The target was the AgmX/PglI C-terminal domain-containing protein from Sandaracinus amylolyticus.

Target sequence: MLALALALVSLARADVPPPRPWYALVVREVRVVEAHAPTEDRDRAVLDVHRAMAGFVERVERCARDHGAGAEQGIVRARVRFDRSELPTRTSVVESTLGSAHRACVAEVLPSLAMRPAPRGDVTLDVVIASERRFAW

Starting nanobody binder, numbered sequentially along the chain: EVQLVESGGGLVQAGGSLRLSCAASGSISSFNVRRWYRQAPGKQRELVASINSLGDTYYVDSVKGRFTISRDNAENTLYLQMNSLKPEDTAVYYCWDWDVLNPDDEYWGQGTQVTVSS

In silico complex, binder last:
């Protein structure tokens, strides 16, 4: 029993150095905060904004690195409002535990989060983007 | 404080071209989004095109392939090249500048008239 347990621990530690961590941005959540629009438009806004933000995450990562961001874990919570428009009519970063480079580069892509067609009214969404630990293999 | 002045509007026949300019003065954010909007008589103001500081562009379907948004950061000027103009493009065109880091810093121009005759 003891000898077998020591052998397994020894094999696990001796042969493989740990992979270096890196961080990838992911869309953690998109949800309606406030809306004065048909339910169909609200549901479509969530799906379209999630897809659009997911398409920007690599660009945000590059932008953040170009502005001096290191490897870091955390979130950015953004708020986007569509008022009868395919593009947001107002965006903001509500909170961020990530540094200024990530905050600015997320803020930069928020006004490009399109929904199509435009809502018949207004829809306000929160978008949570997370920098999550991954391993480079 | 930013001030925006549009120019380049006018009367043009259908199929023609115009180039709108929007000169910006004052302290311009390096993290900004710039757009063109238009408003036809009796209609709500509508988005036409958008460009951010990373160079990402967006066009509404009614102008895609005919209009091109561009920016000259050295001259703080936004452009809209409008080709293959249609009577439906007749409107007052407004430029818009927004500092994404200071969301209350939104600026509008006074507009320039575009009239497309058939």
């Amino acid at each position: 029993m003891l000898a077998l347990a020591l052998a397994l621990v020894s094999l696990a530690r001796a042969d493989v150095p740990p992979p270096r961590p890196w961080y990838a941005l992911v869309v953690r959540e998109v949800r309606v905060v406030e809306a004065h629009a048909p339910t169909e438009d609200r549901d479509r806004a969530v799906l379209d904004v999630h897809r659009a933000m997911a398409g920007f995450v690599e660009r945000v990562e590059r932008c953040a690195r170009d502005h001096g961001a290191g490897a870091e874990q955390g979130i950015v919570r953004a708020r986007v409002r569509f008022d009868r428009s395919e593009l947001p009519t107002r965006t903001s970063v509500v909170e961020s535990t990530l540094g200024s480079a990530h905050r600015a580069c997320v803020a930069e892509v928020l006004p490009s989060l399109a929904m199509r067609p435009a809502p018949r009214g207004d829809v306000t969404l929160d978008v949570v983007i997370a920098s999550e630990r991954r391993f480079a293999w | 404080e930013v001030q925006l002045v549009e120019s380049g509007g006018g009367l043009v026949q259908a199929g023609g071209s115009l180039r709108l300019s929007c000169a910006a003065s004052g302290s311009i954010s390096s993290f900004n989004v710039r757009r063109w909007y238009r408003q036809a008589p009796g209609k709500q103001r509508e988005l036409v095109a958008s460009i951010n500081s990373l160079g990402d562009t967006y066009y509404v379907d009614s102008v895609k392939g005919r209009f091109t948004i561009s920016r000259d950061n050295a001259e703080n000027t936004l452009y809209l090249q409008m080709n293959s103009l249609k009577p439906e493009d007749t409107a007052v065109y407004y430029c818009w500048d927004w500092d994404v880091l200071n969301p209350d810093d939104e600026y509008w121009g006074q507009g320039t008239q575009v009239t497309v005759s058939s």

All structures and binding effects here were computed, and only experiments could confirm them.

## Step 1: F31Y and Y58W

In the binder's CDR1, F31 rested against target H67, A104 and E108. In CDR2, Y58 hydrogen-bonded to target E86 and touched L87 and A114. The predicted call was that binding went down, so the starting design remained the running best. Y31 lost target H67, while W58 lost A114 and the E86 hydrogen bond, suggesting that the larger side chains fitted less well.

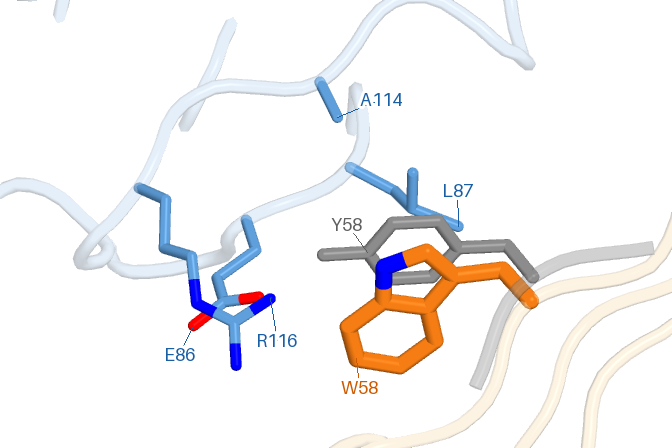
Y58W is shown near target E86, L87, A114 and R116, with the old side chain gray, the new one orange and target residues blue. Only one of the repeated predictions is pictured each time, with dashes for its possible hydrogen bonds; the discussion ignores those that don't recur across predictions.

## Step 2: V33L and W98F

The binder's V33 (CDR1) and W98 (CDR3) both touched target P111, and W98 also reached T91. The pair was classified as strongly affinity-reducing in the model and was dropped. L33 kept target P111, but F98 only grazed T91. A new backbone hydrogen bond from binder P103 to target R90 apparently could not offset the smaller ring's lost packing.

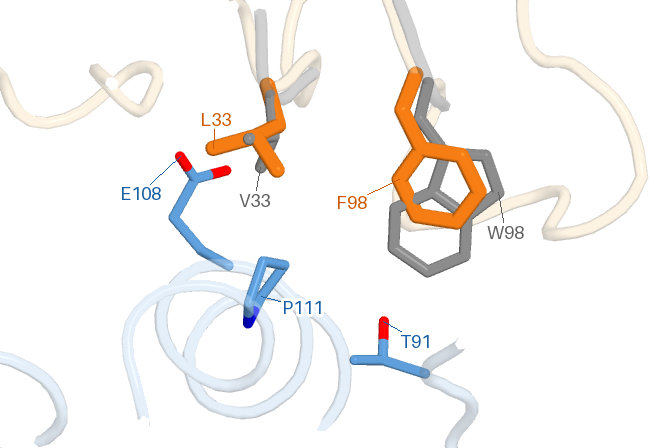
W98F and V33L are shown with target T91, E108 and P111.

## Step 3: N52G and Y58H

Binder N52, in CDR2, brushed target E108 and S112, while Y58 covered E86, L87 and A114. The edits yielded a binder predicted to grip far less firmly than the running best. H58 kept the bond to target E86 but lost A114, G52 made no lasting contact, and binder L54 left target R59. Glycine may have loosened the loop.

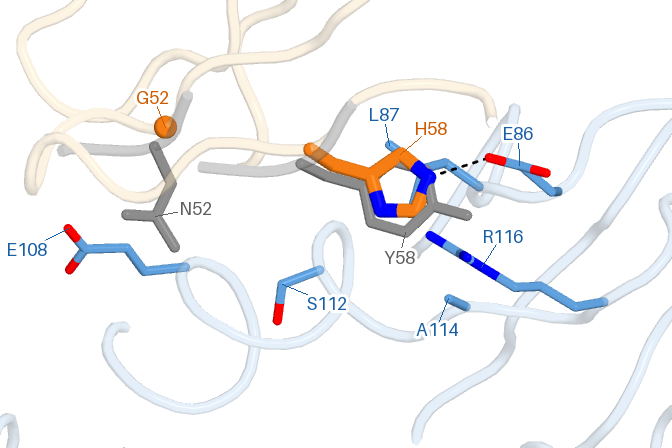
Y58H and N52G are shown with target E86, L87, E108, S112 and A114.

## Step 4: V100L and L101S

In CDR3, binder V100 and L101 lay against the target's helical A107 and A104, respectively. Predicted binding was essentially flat, and neither edit was kept. L100 shifted to target P111, S101 lost contact, and binder F31 left A104, while framework V60 gained target E86. The gains and losses may have cancelled.

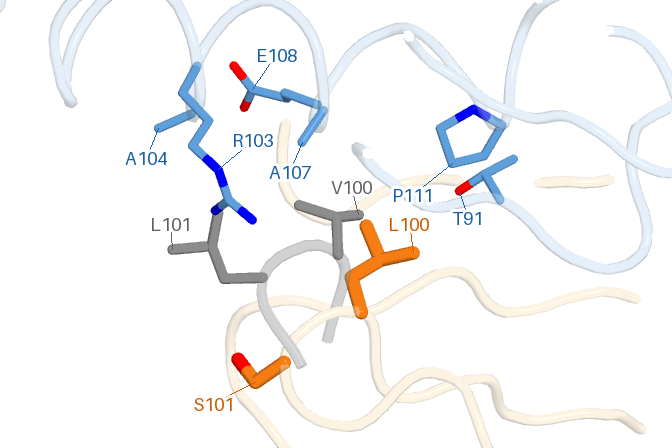
V100L and L101S are shown with target A104, A107, E108 and P111.

## Step 5: V33P and V100L

Binder V33 sat against target P111, and V100 against A107. The model classed this mutant as sharply affinity-reducing. Both new residues touched target P111, but binder F31 lost A104 and S53 lost its backbone hydrogen bond to E108. Since V100L had been tolerated in step 4, the backbone constraint of proline was the likelier cause.

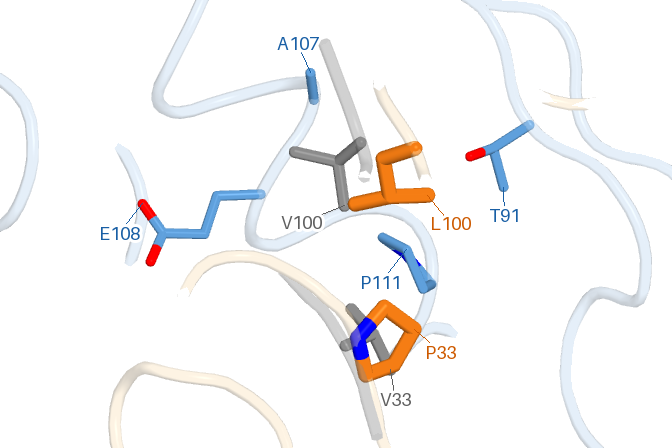
V100L and V33P are shown with target T91, A107, E108 and P111.

## Step 6: S53D and L54D

In CDR2, binder S53 hydrogen-bonded to target E108, and L54 leaned on R59 and E108. The resulting binder was expected to hold the target far less firmly. It could not be placed reliably, so its contacts were unknown. Repulsion between the new aspartates and target E108 was a plausible cause.

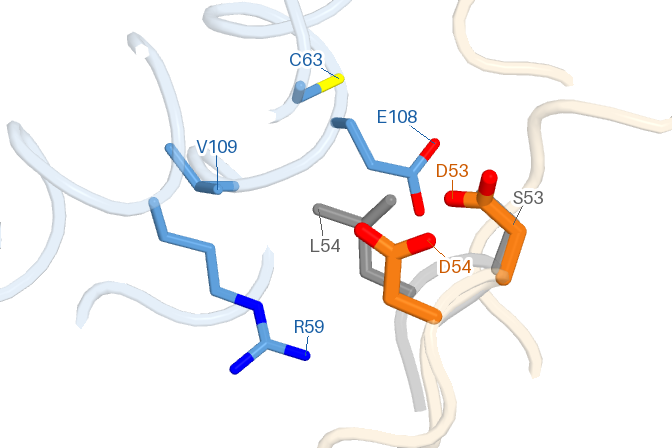
L54D and S53D are overlaid on the earlier pose beside target R59, C63, E108 and V109.

## Step 7: F31S and W98Y

Binder F31 touched target H67, A104 and E108, while W98 spanned T91 and P111. Here the computed call was that binding went up, and the variant became the running best.

S31 hydrogen-bonded to target E108. Y98 lay along target R90 and hydrogen-bonded to the T91 backbone. Binder V100 gained target E108 and binder E106 gained R90, although S53 lost its backbone bond. Well-placed hydroxyls probably helped, which fitted F98 lacking one in step 2, but neither edit was tested alone.

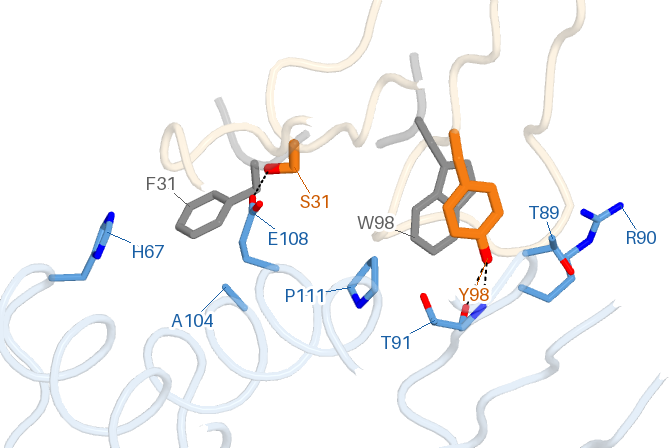
W98Y and F31S are shown with target H67, R90, T91, A104, E108 and P111.

## Step 8: S50L and N52P

These binder CDR2 residues made only glancing contacts, S50 with target L87 and N52 with E108 and S112. The predicted classification was strongly affinity-reducing, and no dependable pose emerged. With step 3, this suggested that N52 might support the loop's shape, though leucine could also have crowded the interface.

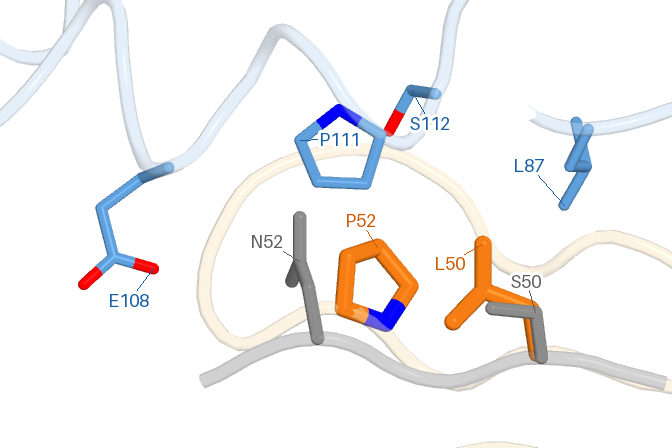
S50L and N52P are overlaid on the earlier pose beside target L87, E108, P111 and S112.

## Step 9: L54E and Y58N

Binder L54 touched target R59 and E108. Y58 now hydrogen-bonded to both target E86 and R116, besides contacting L87 and A114. The edits gave a much looser modelled grip than the running best. E54 formed a salt bridge with target R59, but N58 retained only L87. The charge pair apparently could not replace the lost packing and hydrogen bonds.

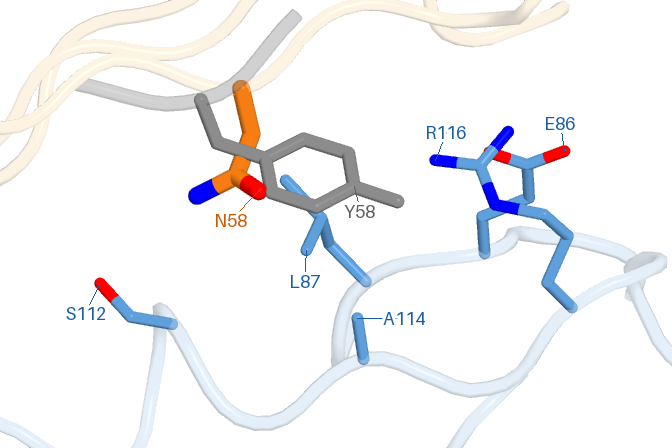
Y58N is shown with target E86, L87, S112, A114 and R116.

## Step 10: L101Y and E106D

In the binder's CDR3, L101 by now only skimmed target A107, and E106 formed a salt bridge with R90. Binding was predicted to rise, and both edits joined the running best.

Y101 covered target A104 and A107, and the shorter D106 preserved the salt bridge, while binder V100 lost target E108. Small alanines leave room for a flat ring on a helix surface, so the tyrosine offered a likely explanation, although its effect was not isolated.

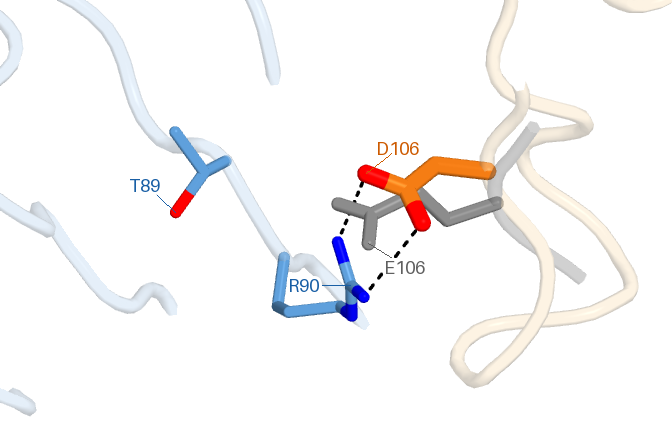
E106D is shown with target T89 and R90.

## Step 11: D56E and W96L

Binder D56, in CDR2, nestled against target R59 in a salt bridge, and W96, in CDR3, touched T89. The mutant was classed as heavily affinity-reducing in the prediction. E56 kept the bridge without the packing, and L96 lost contact. Binder S31 lost target E108, and L54 left R59 and C63. These losses seemingly outweighed new contacts from binder V100 and D104.

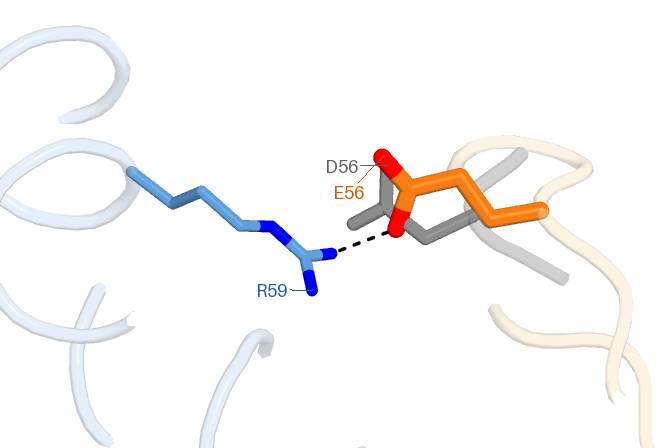
D56E is shown with target R59.

## Step 12: R35M and Y58W

Binder R35, in CDR1, touched target L87 and hydrogen-bonded to the backbone of P88 and P111. Y58 bonded to target E86 and R116. This binder was predicted to grip far more weakly, and its placement was uncertain. Methionine cannot reproduce arginine's hydrogen bonds, a likely cost, though Y58W had also been part of a setback in step 1.

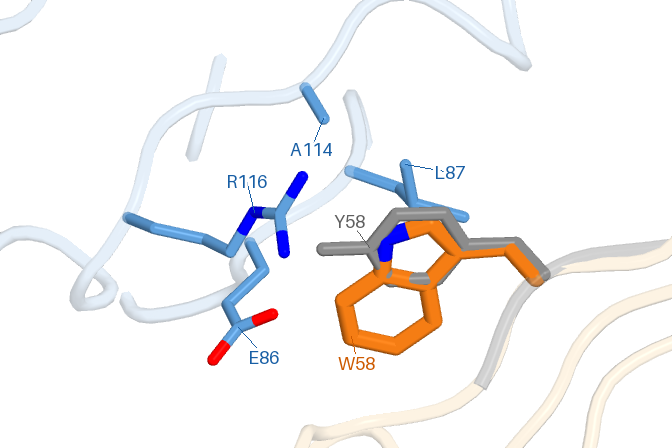
Y58W is overlaid on the earlier pose beside target E86, L87, A114 and R116.

## Step 13: S53K and Y58Q

Binder S53 hydrogen-bonded to target E108, and Y58 to E86 and R116. The computed call was roughly flat, leaving the running best unchanged. K53 formed a salt bridge with target E108, and Q58 kept L87 while bonding to the S112 backbone. Binder Y101 also replaced S31 as a partner of target E108. The new polar contacts plausibly compensated for losing the tyrosine.

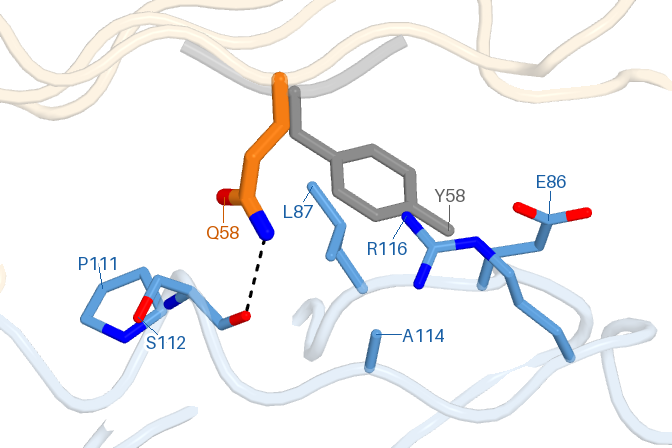
Y58Q is shown with target E86, L87, S112, A114 and R116.

## Step 14: V33Y and Y98V

Binder V33 touched target P111, while Y98 engaged R90 and the T91 backbone. The modelled classification was affinity-reducing. Y33 added target S112 and a bond to the E108 backbone, but V98 made no stable contact. Binder S53 lost target E108, and L54 lost R59 and C63. Valine was probably too short to reach the strand, and the bulky Y33 may have displaced CDR2.

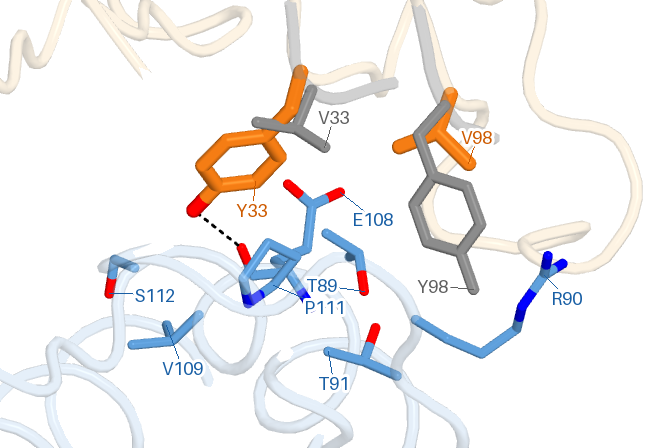
V33Y and Y98V are shown with target R90, T91, E108, P111 and S112.

## Step 15: R35L and S53T

Binder R35 bonded to the target backbone at P88 and P111, and S53 to E108. The pair yielded a far weaker predicted grip than the running best. L35 touched only target T89, and T53 lost contact. Binder S31, Y37 and L54 also lost interactions, although Y98 gained a bond to target T91. As in step 12, removing the arginine may have unseated the binder.

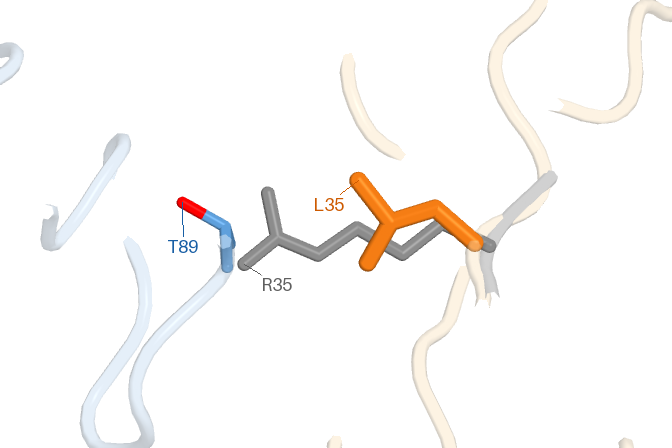
R35L is shown near target T89, with the old binder overlaid on the new pose.

## Step 16: L54V and Y58L

Binder L54 lay across target R59, C63 and E108, and Y58 across E86, L87, A114 and R116. Predicted binding went steeply down. V54 lost contact, L58 kept only target L87, and binder S53 lost its bond to E108 while Y101 gained one. Hydrophobicity alone seemed insufficient without leucine's reach at 54 and polar contacts at 58.

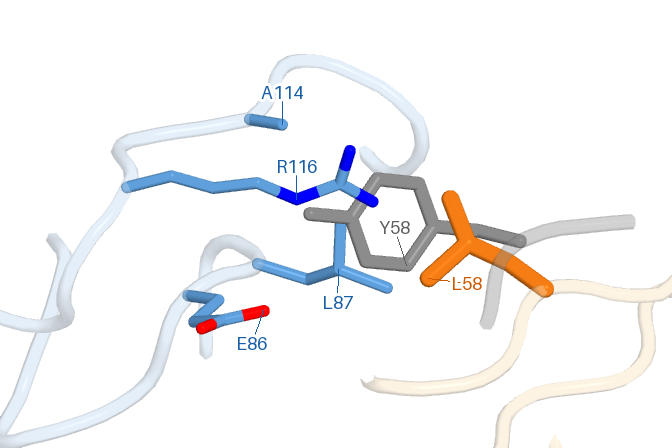
Y58L is shown with target E86, L87, A114 and R116.

## What the predictions favored

The overall best came from step 10 and carried F31S, W98Y, L101Y and E106D. It had a confidently modelled interface and far better predicted binding than the start.

Final sequence: EVQLVESGGGLVQAGGSLRLSCAASGSISSSNVRRWYRQAPGKQRELVASINSLGDTYYVDSVKGRFTISRDNAENTLYLQMNSLKPEDTAVYYCWDYDVYNPDDDYWGQGTQVTVSS

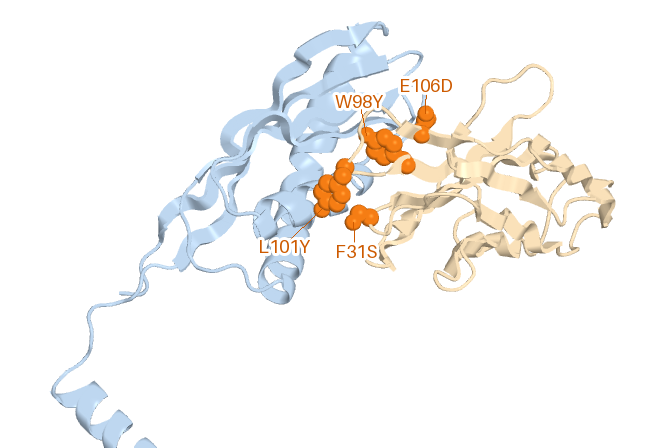
The final complex is shown with the target pale blue, the binder pale orange and the changed side chains as orange spheres.

Because edits came in pairs, each positional preference was an inference. Along the target's R90–T91 strand, the predictions favored binder Y98, a ring able to hydrogen-bond to the backbone, and an acid at binder 106 facing R90. On the helix bearing target A104 to P111, they favored a broad ring at binder 101, small hydroxyl side chains at 31 and 53 facing E108, and compact V33 against P111. Lysine at binder 53 and leucine at 100 were each tolerated in one pairing.

The predictions also favored retaining binder R35 for its bonds to the target backbone, L54 and D56 around target R59, and W96 against T89. Binder Y58 suited the target's E86–L87 and A114–R116 loops by combining packing with hydrogen bonds, and only glutamine, alongside S53K, held level there.

The changes to avoid, on these predictions, were nonpolar replacements for binder R35, acids at 53 or 54 near target E108, a shorter side chain at 54, phenylalanine or valine at 98, and proline or glycine where tried in CDR1 and CDR2.